Substitutions in an antibody Fv against a Kocuria HEAT repeat protein

The target is a HEAT repeat domain-containing protein from Kocuria: MIGVRPVPGAAPVVRERLAQETDPRALTAFVGALGWVGGAQDLAVLSELARHRDESVALAAVESLERLGLPASVAALGPLVEDTRPRLAERAAVALTELGPAGRERLLGALDGDTPAVRPAHYALQLSAMRGAGRGVA

The starting Fv, numbered sequentially along each chain: VH: EVQLVESGGGLVKPGGSLKLSCAASGFAFSMYIMSWVRQTPEKRLELVAHINGGGNNKYYPDTVKGRFTISRDNAKNTLYLQMSSLKSEDTAMYYCTRISLSYYPADYWGQGTTLTVSS VL: DIVMTQSHKFMSTSVGDRVSITCKASQDVKKYVAWYQQRPGQSPKLLIYSASTRHTGVPDRFTGSGSGTDFTFTISSVQAEDLAVYYCQQLDKLPYTFGGGTKLEIK

Here is the predicted structure of the unmutated complex.
Amino acid sequence: MIGVRPVPGAAPVVRERLAQETDPRALTAFVGALGWVGGAQDLAVLSELARHRDESVALAAVESLERLGLPASVAALGPLVEDTRPRLAERAAVALTELGPAGRERLLGALDGDTPAVRPAHYALQLSAMRGAGRGVA
Amino acid sequence: EVQLVESGGGLVKPGGSLKLSCAASGFAFSMYIMSWVRQTPEKRLELVAHINGGGNNKYYPDTVKGRFTISRDNAKNTLYLQMSSLKSEDTAMYYCTRISLSYYPADYWGQGTTLTVSS
Amino acid sequence: DIVMTQSHKFMSTSVGDRVSITCKASQDVKKYVAWYQQRPGQSPKLLIYSASTRHTGVPDRFTGSGSGTDFTFTISSVQAEDLAVYYCQQLDKLPYTFGGGTKLEIK
């Protein structure tokens, strides 16, 4: 397999390997691979793994939820913006900015609250605005 | 609506054998670590066995190692506990549990099935 | 094996009171402690994991705190339905051992 592009039929193999793995490094790799080859059926498992006690596994799950880019990915990522782990909360917020208007709306809603999500949401929205400042696209 | 339904409990004489089953539904069974936890008449909770989603990694505490075997059939969404060489101290309510993928607590428990080991 | 000790087997309280149940680990378990509630005639139910994180759907009155060896589970305003046995469990090292349970009685 060259690069990280999808290989047809790889998803069942990745799911089987993920179910067999106990080592956090191997688990991180297969969770990441699932973002390339998986689909809607993997949202529930990825959402739960995004809360994994090993931060590398959790971050890989957030990246995979973002890469799947499904409407339900917003619902899976939203609660993670309140996670007590700063890197994870920020990464979830950044992922939401990549998921279109629904993701952005979720973050804007968090700014009106008095929750741990305010800081990660503000950071991610500022970062997104800075990346868009140079584009001349209407 | 995760559901775990145990069956197979009963009355067994010391030295006997019994197999417990747990029918699972409402989640991707093959992805989850599953376990058996027992509750003694004194209300103590003890991990009895666990098995990973693939079925290739199993754990037993010393109190049951060599006597109990955990297994799973992912095609039937069913968890098993084969018990042999039963002792009176194995008398308990046996719960099927699902283990959270994140921090490993038992996030869903069945209703339990009772094993009584008595002469 | 790591021993989880709940020093009080029984505690009596009234509706509206604040109650705290303690659990001590025989060695450092970091924050890997869960708390379970078992109401009469029911299976245990997960309330708290990672020492302080509420499981989905658990009311705000249930909180957890601590790290290392000393852990506390608190009900901020006890309700009649909180009559139950409460168990801690360490999840750092196999076997994942439970405390002996604390039975909360409501007057």

None of these binders has been made or assayed, so all structures and outcomes are predictions.

Variant 1. Heavy-chain p.Tyr32Ile is expected to reduce affinity sharply relative to the starting design. The tyrosine lies against target Glu48 and hydrogen-bonds to it. Isoleucine has neither ring nor hydroxyl, a plausible cause, although the new complex cannot be modelled reliably.

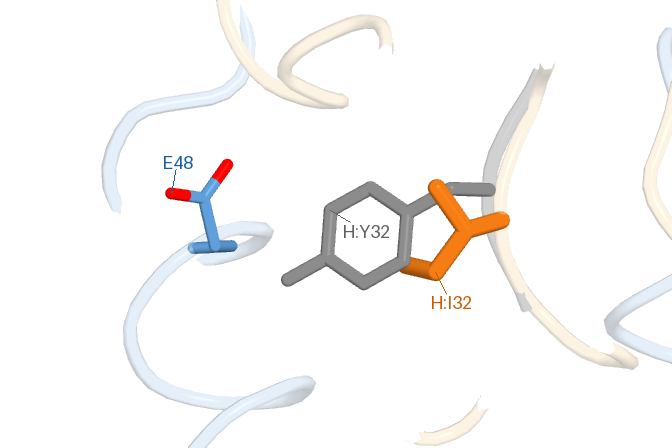
Heavy-chain p.Tyr32Ile beside target Glu48, with the old side chain gray, the new one orange and target residues blue. Here and below, any dashes link polar atoms that lie close in one sampled model; the text follows the consensus of the predictions, so the two can differ.

Variant 2. With heavy-chain p.Asn57Ser and light-chain p.Leu91Val, predicted affinity rises, making this the running best. Serine only grazes target Thr22, where asparagine rested, while valine keeps the backbone hydrogen bond to target Arg53. These contacts do not explain the gain, and neither substitution can be credited alone.

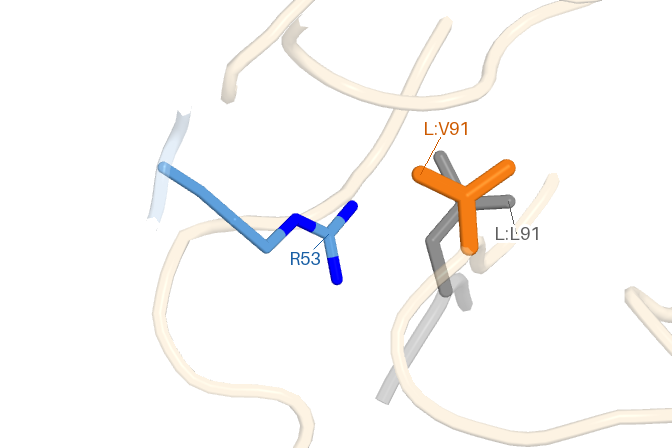
Light-chain p.Leu91Val beside target Arg53.

Variant 3. Heavy-chain p.Gly53Asn with p.Gly54Arg is strongly disfavored by the calculation. Both glycines sit by target Ala19, the second forming a backbone-to-backbone hydrogen bond with it. Side chains may crowd this close approach, but the variant's placement is too uncertain to tell.

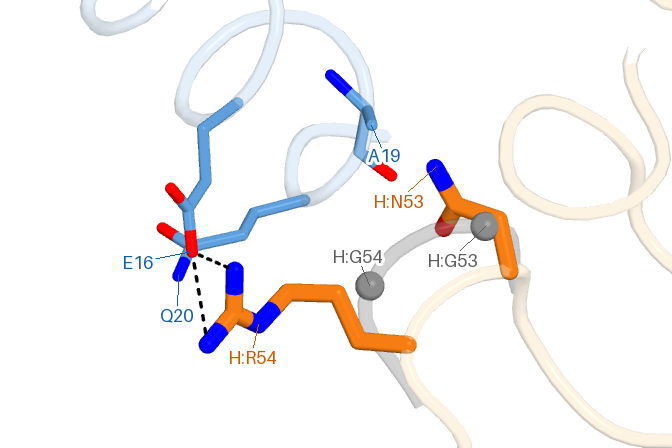
Heavy-chain p.Gly53Asn and p.Gly54Arg with target Glu16, Ala19 and Gln20.

Variant 4. Light-chain p.Val91Gln ranks higher and is carried forward. Its backbone hydrogen bond to target Arg53 persists, while that from heavy-chain Tyr103 disappears. A polar side chain may suit these charged surroundings, though no new contact accounts for the improvement.

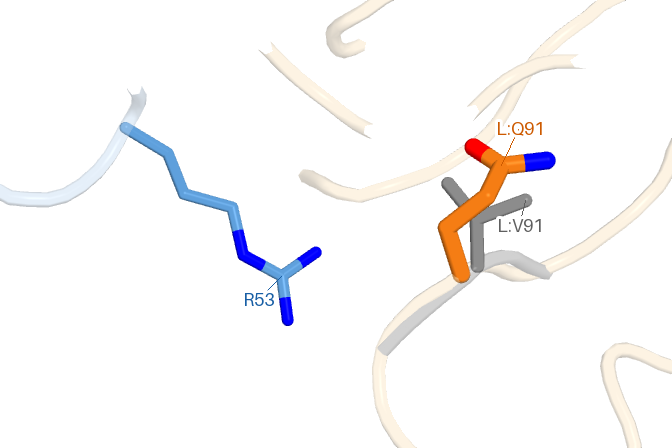
Light-chain p.Val91Gln beside target Arg53.

Variant 5. Combining heavy-chain p.Ser102Pro and p.Tyr104Leu with light-chain p.Gln91Trp greatly reduces predicted binding. All the replaced residues contact target Arg53; the serine also touches target Arg51, and the tyrosine hydrogen-bonds to target His52. No dependable bound arrangement emerges. Proline could distort the loop, leucine lacks the hydroxyl, and tryptophan may be too large.

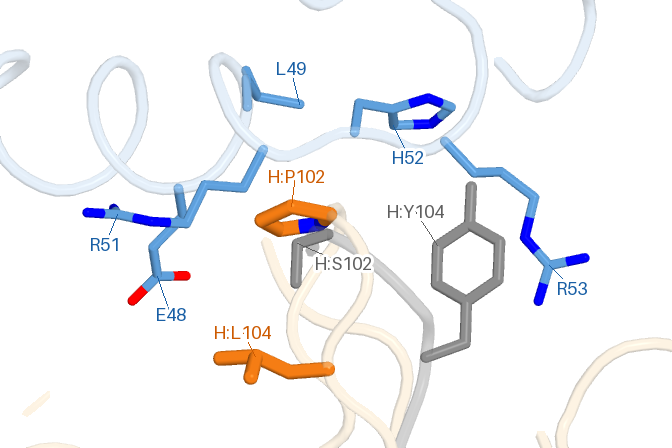
Heavy-chain p.Ser102Pro and p.Tyr104Leu with target Glu48, Arg51, His52 and Arg53.

Variant 6. Heavy-chain p.Gly54Arg, p.Leu101Arg and p.Ser102Gly together rank much lower. Heavy-chain Arg54 gains a salt bridge to target Glu16 and bonds to target Gln20, but heavy-chain Asn52 and Asn56 lose their hydrogen bonds to the Gln20 backbone. The leucine's packing against target Val45 and Glu48 also goes, as does the serine's against target Arg51. The new polar contacts apparently cannot repay these losses.

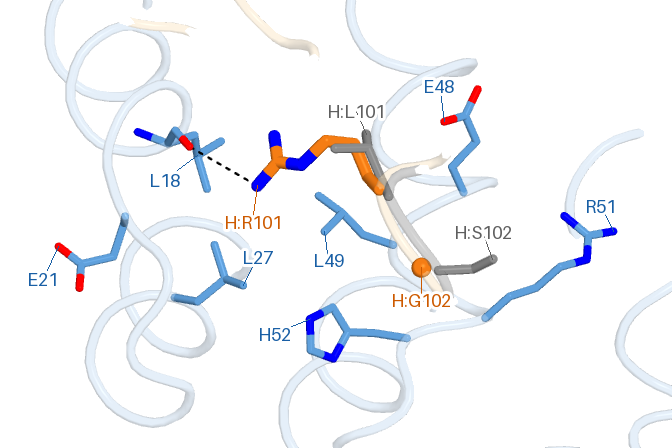
Heavy-chain p.Leu101Arg and p.Ser102Gly with target Leu18, Glu48, Leu49 and Arg51.

Variant 7. Heavy-chain p.Ala106Ser leaves predicted binding essentially unchanged and is not kept. Neither residue at this CDR-H3 position makes lasting contact with the target, and a new contact between heavy-chain Tyr32 and target Val45 brings no evident benefit.

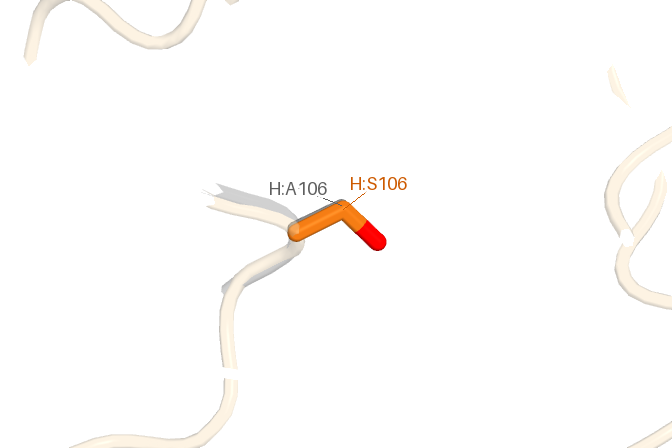
Heavy-chain p.Ala106Ser, with no target residue near enough to draw.

Variant 8. When heavy-chain p.Ala106Ser is paired with light-chain p.Gln91Val, predicted affinity falls. The serine stays clear of the target, and valine retains the backbone bond to target Arg53. Since the serine alone is neutral, losing glutamine is the likely cause, in agreement with variant 4.

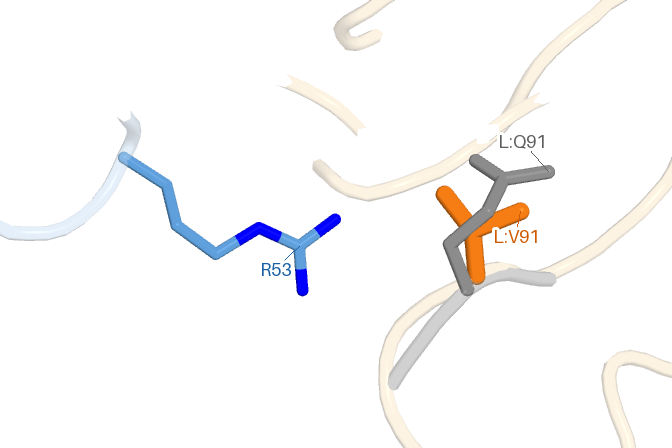
Light-chain p.Gln91Val beside target Arg53.

Variant 9. Heavy-chain p.Tyr32Phe with light-chain p.Asp92Ser is disfavored by the calculation. Phenylalanine still lies against target Glu48 but cannot hydrogen-bond to it, and heavy-chain Leu101 loses contact with target Val45. The serine, like the aspartate, only brushes target Arg53. Either the missing hydroxyl or the missing negative charge could matter.

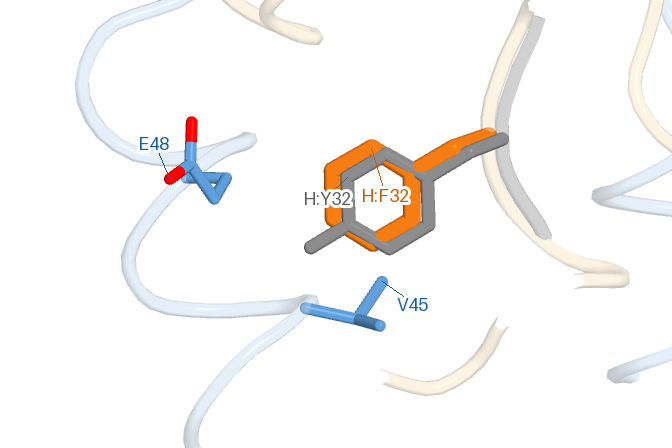
Heavy-chain p.Tyr32Phe with target Val45 and Glu48.

Variant 10. With heavy-chain p.Ala28Arg and p.Ser30Tyr plus light-chain p.Tyr49Phe, predicted affinity falls steeply. The arginine forms new hydrogen bonds to target Gln41 but approaches target Arg15, inviting repulsion. The new tyrosine leans on that same Arg15, which heavy-chain Met31 no longer touches. The light-chain framework substitution removes a faint contact with target Arg51.

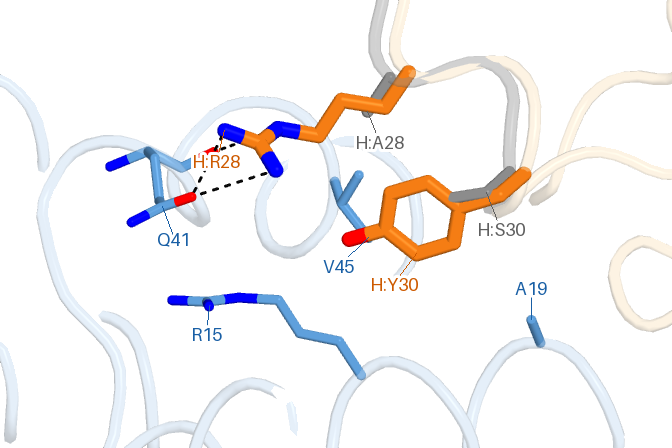
Heavy-chain p.Ala28Arg and p.Ser30Tyr with target Arg15, Ala19, Gln41 and Val45.

Variant 11. Heavy-chain p.Ser102Tyr with light-chain p.Asp92Met ranks far lower. The tyrosine preserves the serine's contacts and adds packing against target Glu48 and His52, while methionine remains at the edge of target Arg53. The contacts leave the drop unexplained; strain from the bulky ring or loss of the acidic group may contribute.

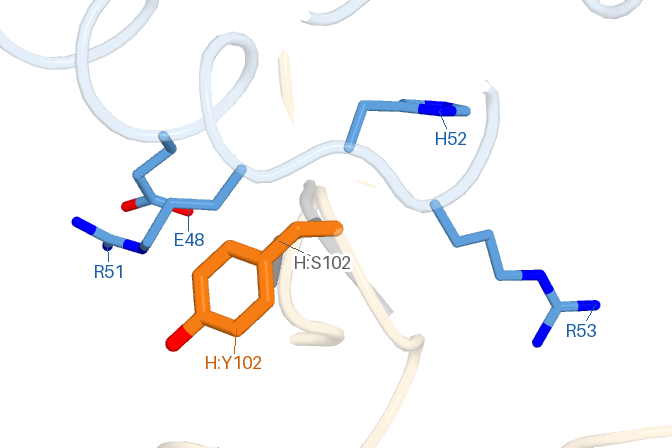
Heavy-chain p.Ser102Tyr with target Glu48, Arg51, His52 and Arg53.

Variant 12. Heavy-chain p.Ile33Ala and p.Pro105Asp with light-chain p.Gln91Val are expected to enhance affinity, and all enter the running best. Neither heavy-chain position steadily touches the target, before or after. Valine keeps the backbone bond to target Arg53, and light-chain Asp92 gains one. Because valine trails glutamine in earlier comparisons, the heavy-chain substitutions may help indirectly, perhaps by reshaping the loops, but neither is tested alone.

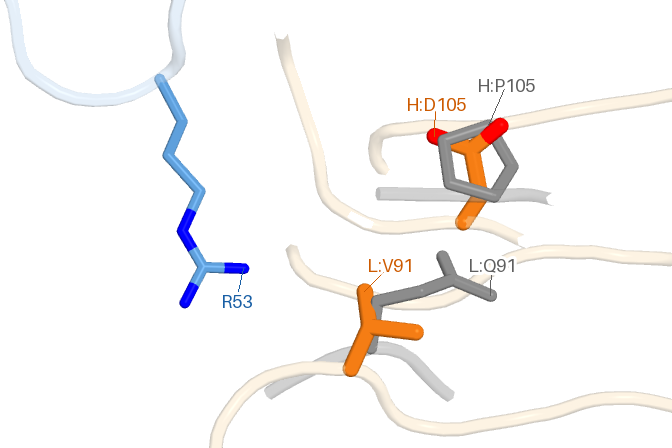
Light-chain p.Gln91Val and heavy-chain p.Pro105Asp with target Arg53.

Variant 13. For heavy-chain p.Ser100Arg with light-chain p.Tyr49His and p.Asp92Ser, predicted binding is reduced. Arginine forms no salt bridge with target Glu48, merely skimming it as serine did. Histidine loses a marginal contact with target Arg51, and light-chain Ser92 keeps the backbone bond to target Arg53. These small differences identify no clear cause.

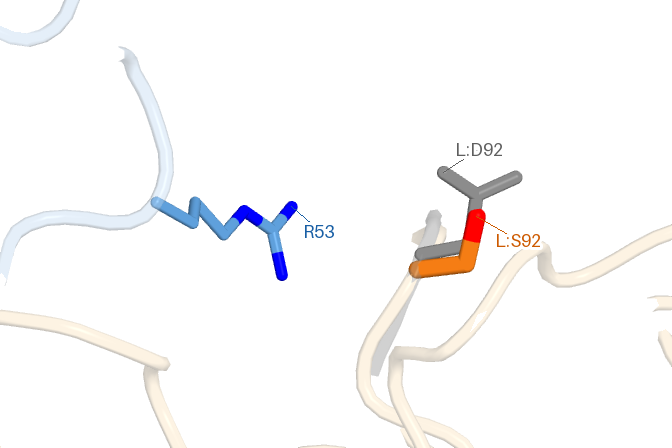
Light-chain p.Asp92Ser beside target Arg53.

Variant 14. Heavy-chain p.Ser100Leu is heavily disfavored by the calculation. Its own contact with target Glu48 stays slight, yet hydrogen bonds vanish between heavy-chain Tyr104 and target His52, and between light-chain Asp92 and target Arg53. The small serine probably supports a loop shape that positions other residues.

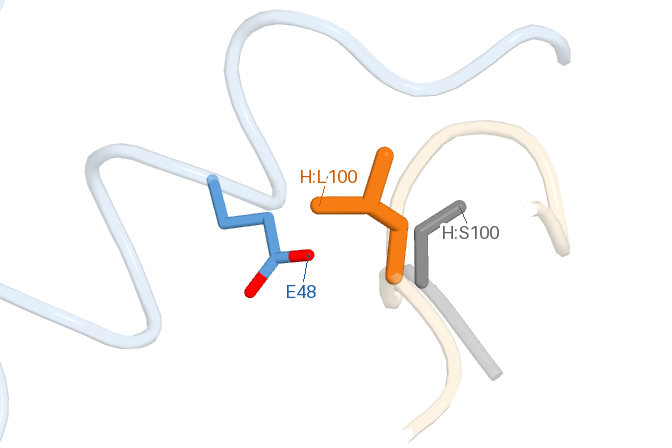
Heavy-chain p.Ser100Leu beside target Glu48.

Variant 15. Heavy-chain p.Gly53Leu and p.Tyr103Lys with light-chain p.Val91Ile are expected to reduce affinity greatly. Leucine settles against target Ala19, and isoleucine keeps the backbone bond to target Arg53. Lysine trades the tyrosine's hold on target Arg53 for a bond to the backbone of target Arg51, and sits near target Arg85, where repulsion is plausible. Target Glu48 also shifts its contacts from heavy-chain Tyr32 to heavy-chain Ser102.

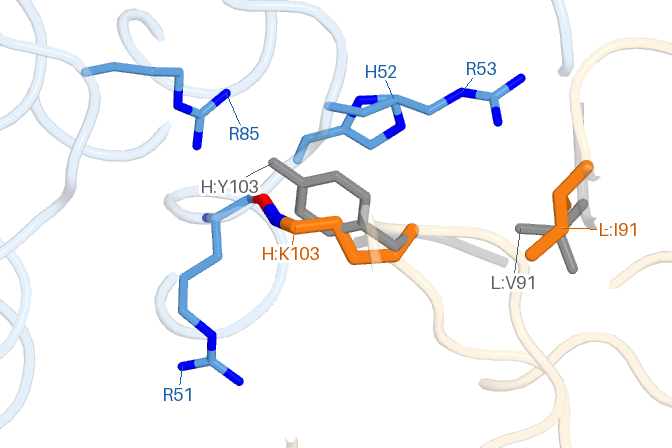
Heavy-chain p.Tyr103Lys and light-chain p.Val91Ile with target Arg51, His52, Arg53 and Arg85.

Variant 16. The combination of heavy-chain p.Asn56Ile and p.Asp105Ala with light-chain p.Val91Asn ranks lower. Isoleucine still touches target Gln20 but cannot supply asparagine's hydrogen bond. Target Arg53 keeps its bond to light-chain position 91 while losing heavy-chain Tyr103 packing and the light-chain Asp92 bond. New hydrogen bonds from heavy-chain Ser102 seemingly do not compensate.

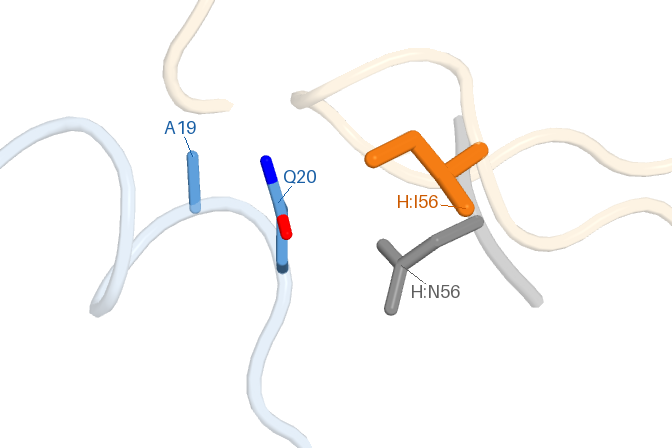
Heavy-chain p.Asn56Ile with target Ala19 and Gln20.

Variant 17. With heavy-chain p.Ser30Thr and p.Met31Lys plus light-chain p.Tyr49Trp, predicted affinity falls sharply. Methionine nestles among target Arg15, Leu18 and Val45; lysine keeps only the Val45 packing and brings positive charge near Arg15. This is the likeliest cause, since the other substituted positions remain peripheral, but it is not isolated.

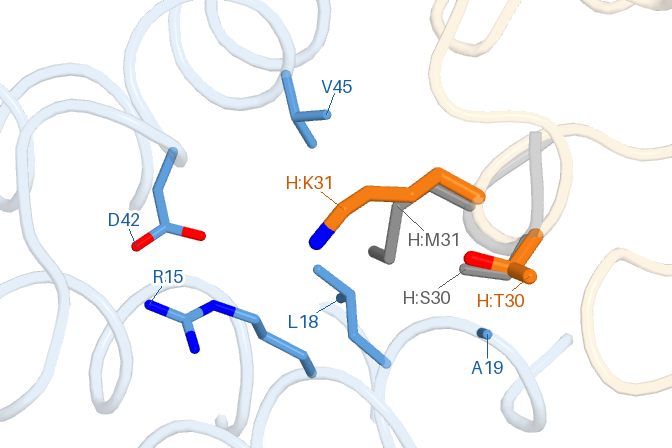
Heavy-chain p.Met31Lys and p.Ser30Thr with target Arg15, Leu18, Ala19 and Val45.

The overall best is variant 12, which ranks far higher than the start and has a confidently predicted interface. It carries heavy-chain p.Ile33Ala, p.Asn57Ser and p.Pro105Asp, plus light-chain p.Leu91Val.

Its sequence is: VH: EVQLVESGGGLVKPGGSLKLSCAASGFAFSMYAMSWVRQTPEKRLELVAHINGGGNSKYYPDTVKGRFTISRDNAKNTLYLQMSSLKSEDTAMYYCTRISLSYYDADYWGQGTTLTVSS VL: DIVMTQSHKFMSTSVGDRVSITCKASQDVKKYVAWYQQRPGQSPKLLIYSASTRHTGVPDRFTGSGSGTDFTFTISSVQAEDLAVYYCQQVDKLPYTFGGGTKLEIK

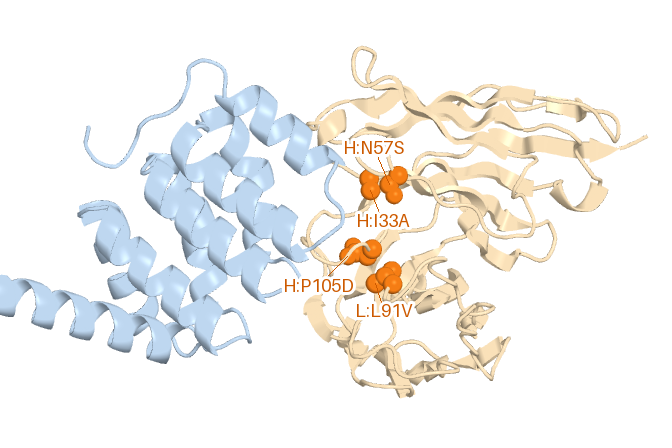
The whole final complex, with the target pale blue, the binder pale orange and side chains that differ from the start as orange spheres.

The predictions favor hydrophobic side chains at heavy-chain Met31 and Leu101, facing target Leu18, Val45 and Leu49, and a hydrogen-bonding ring at heavy-chain Tyr32 for target Glu48. Along target Ala19 and Gln20, they favor compact heavy-chain Gly53 and Gly54, flanked by the amides of Asn52 and Asn56. Target residues Arg51 to Arg53 are best met by a small heavy-chain Ser102, the rings of heavy-chain Tyr103 and Tyr104 and light-chain Tyr32, and the backbone of light-chain Val91 and Asp92.

The calculations argue against positive charge near target Arg15 or Arg85, and against bulk at heavy-chain positions 53, 54, 100 and 102, although only position 100 is tested alone. Added contacts do not reliably help: the predicted gains come from preserving the main contacting side chains while adjusting the residues around them.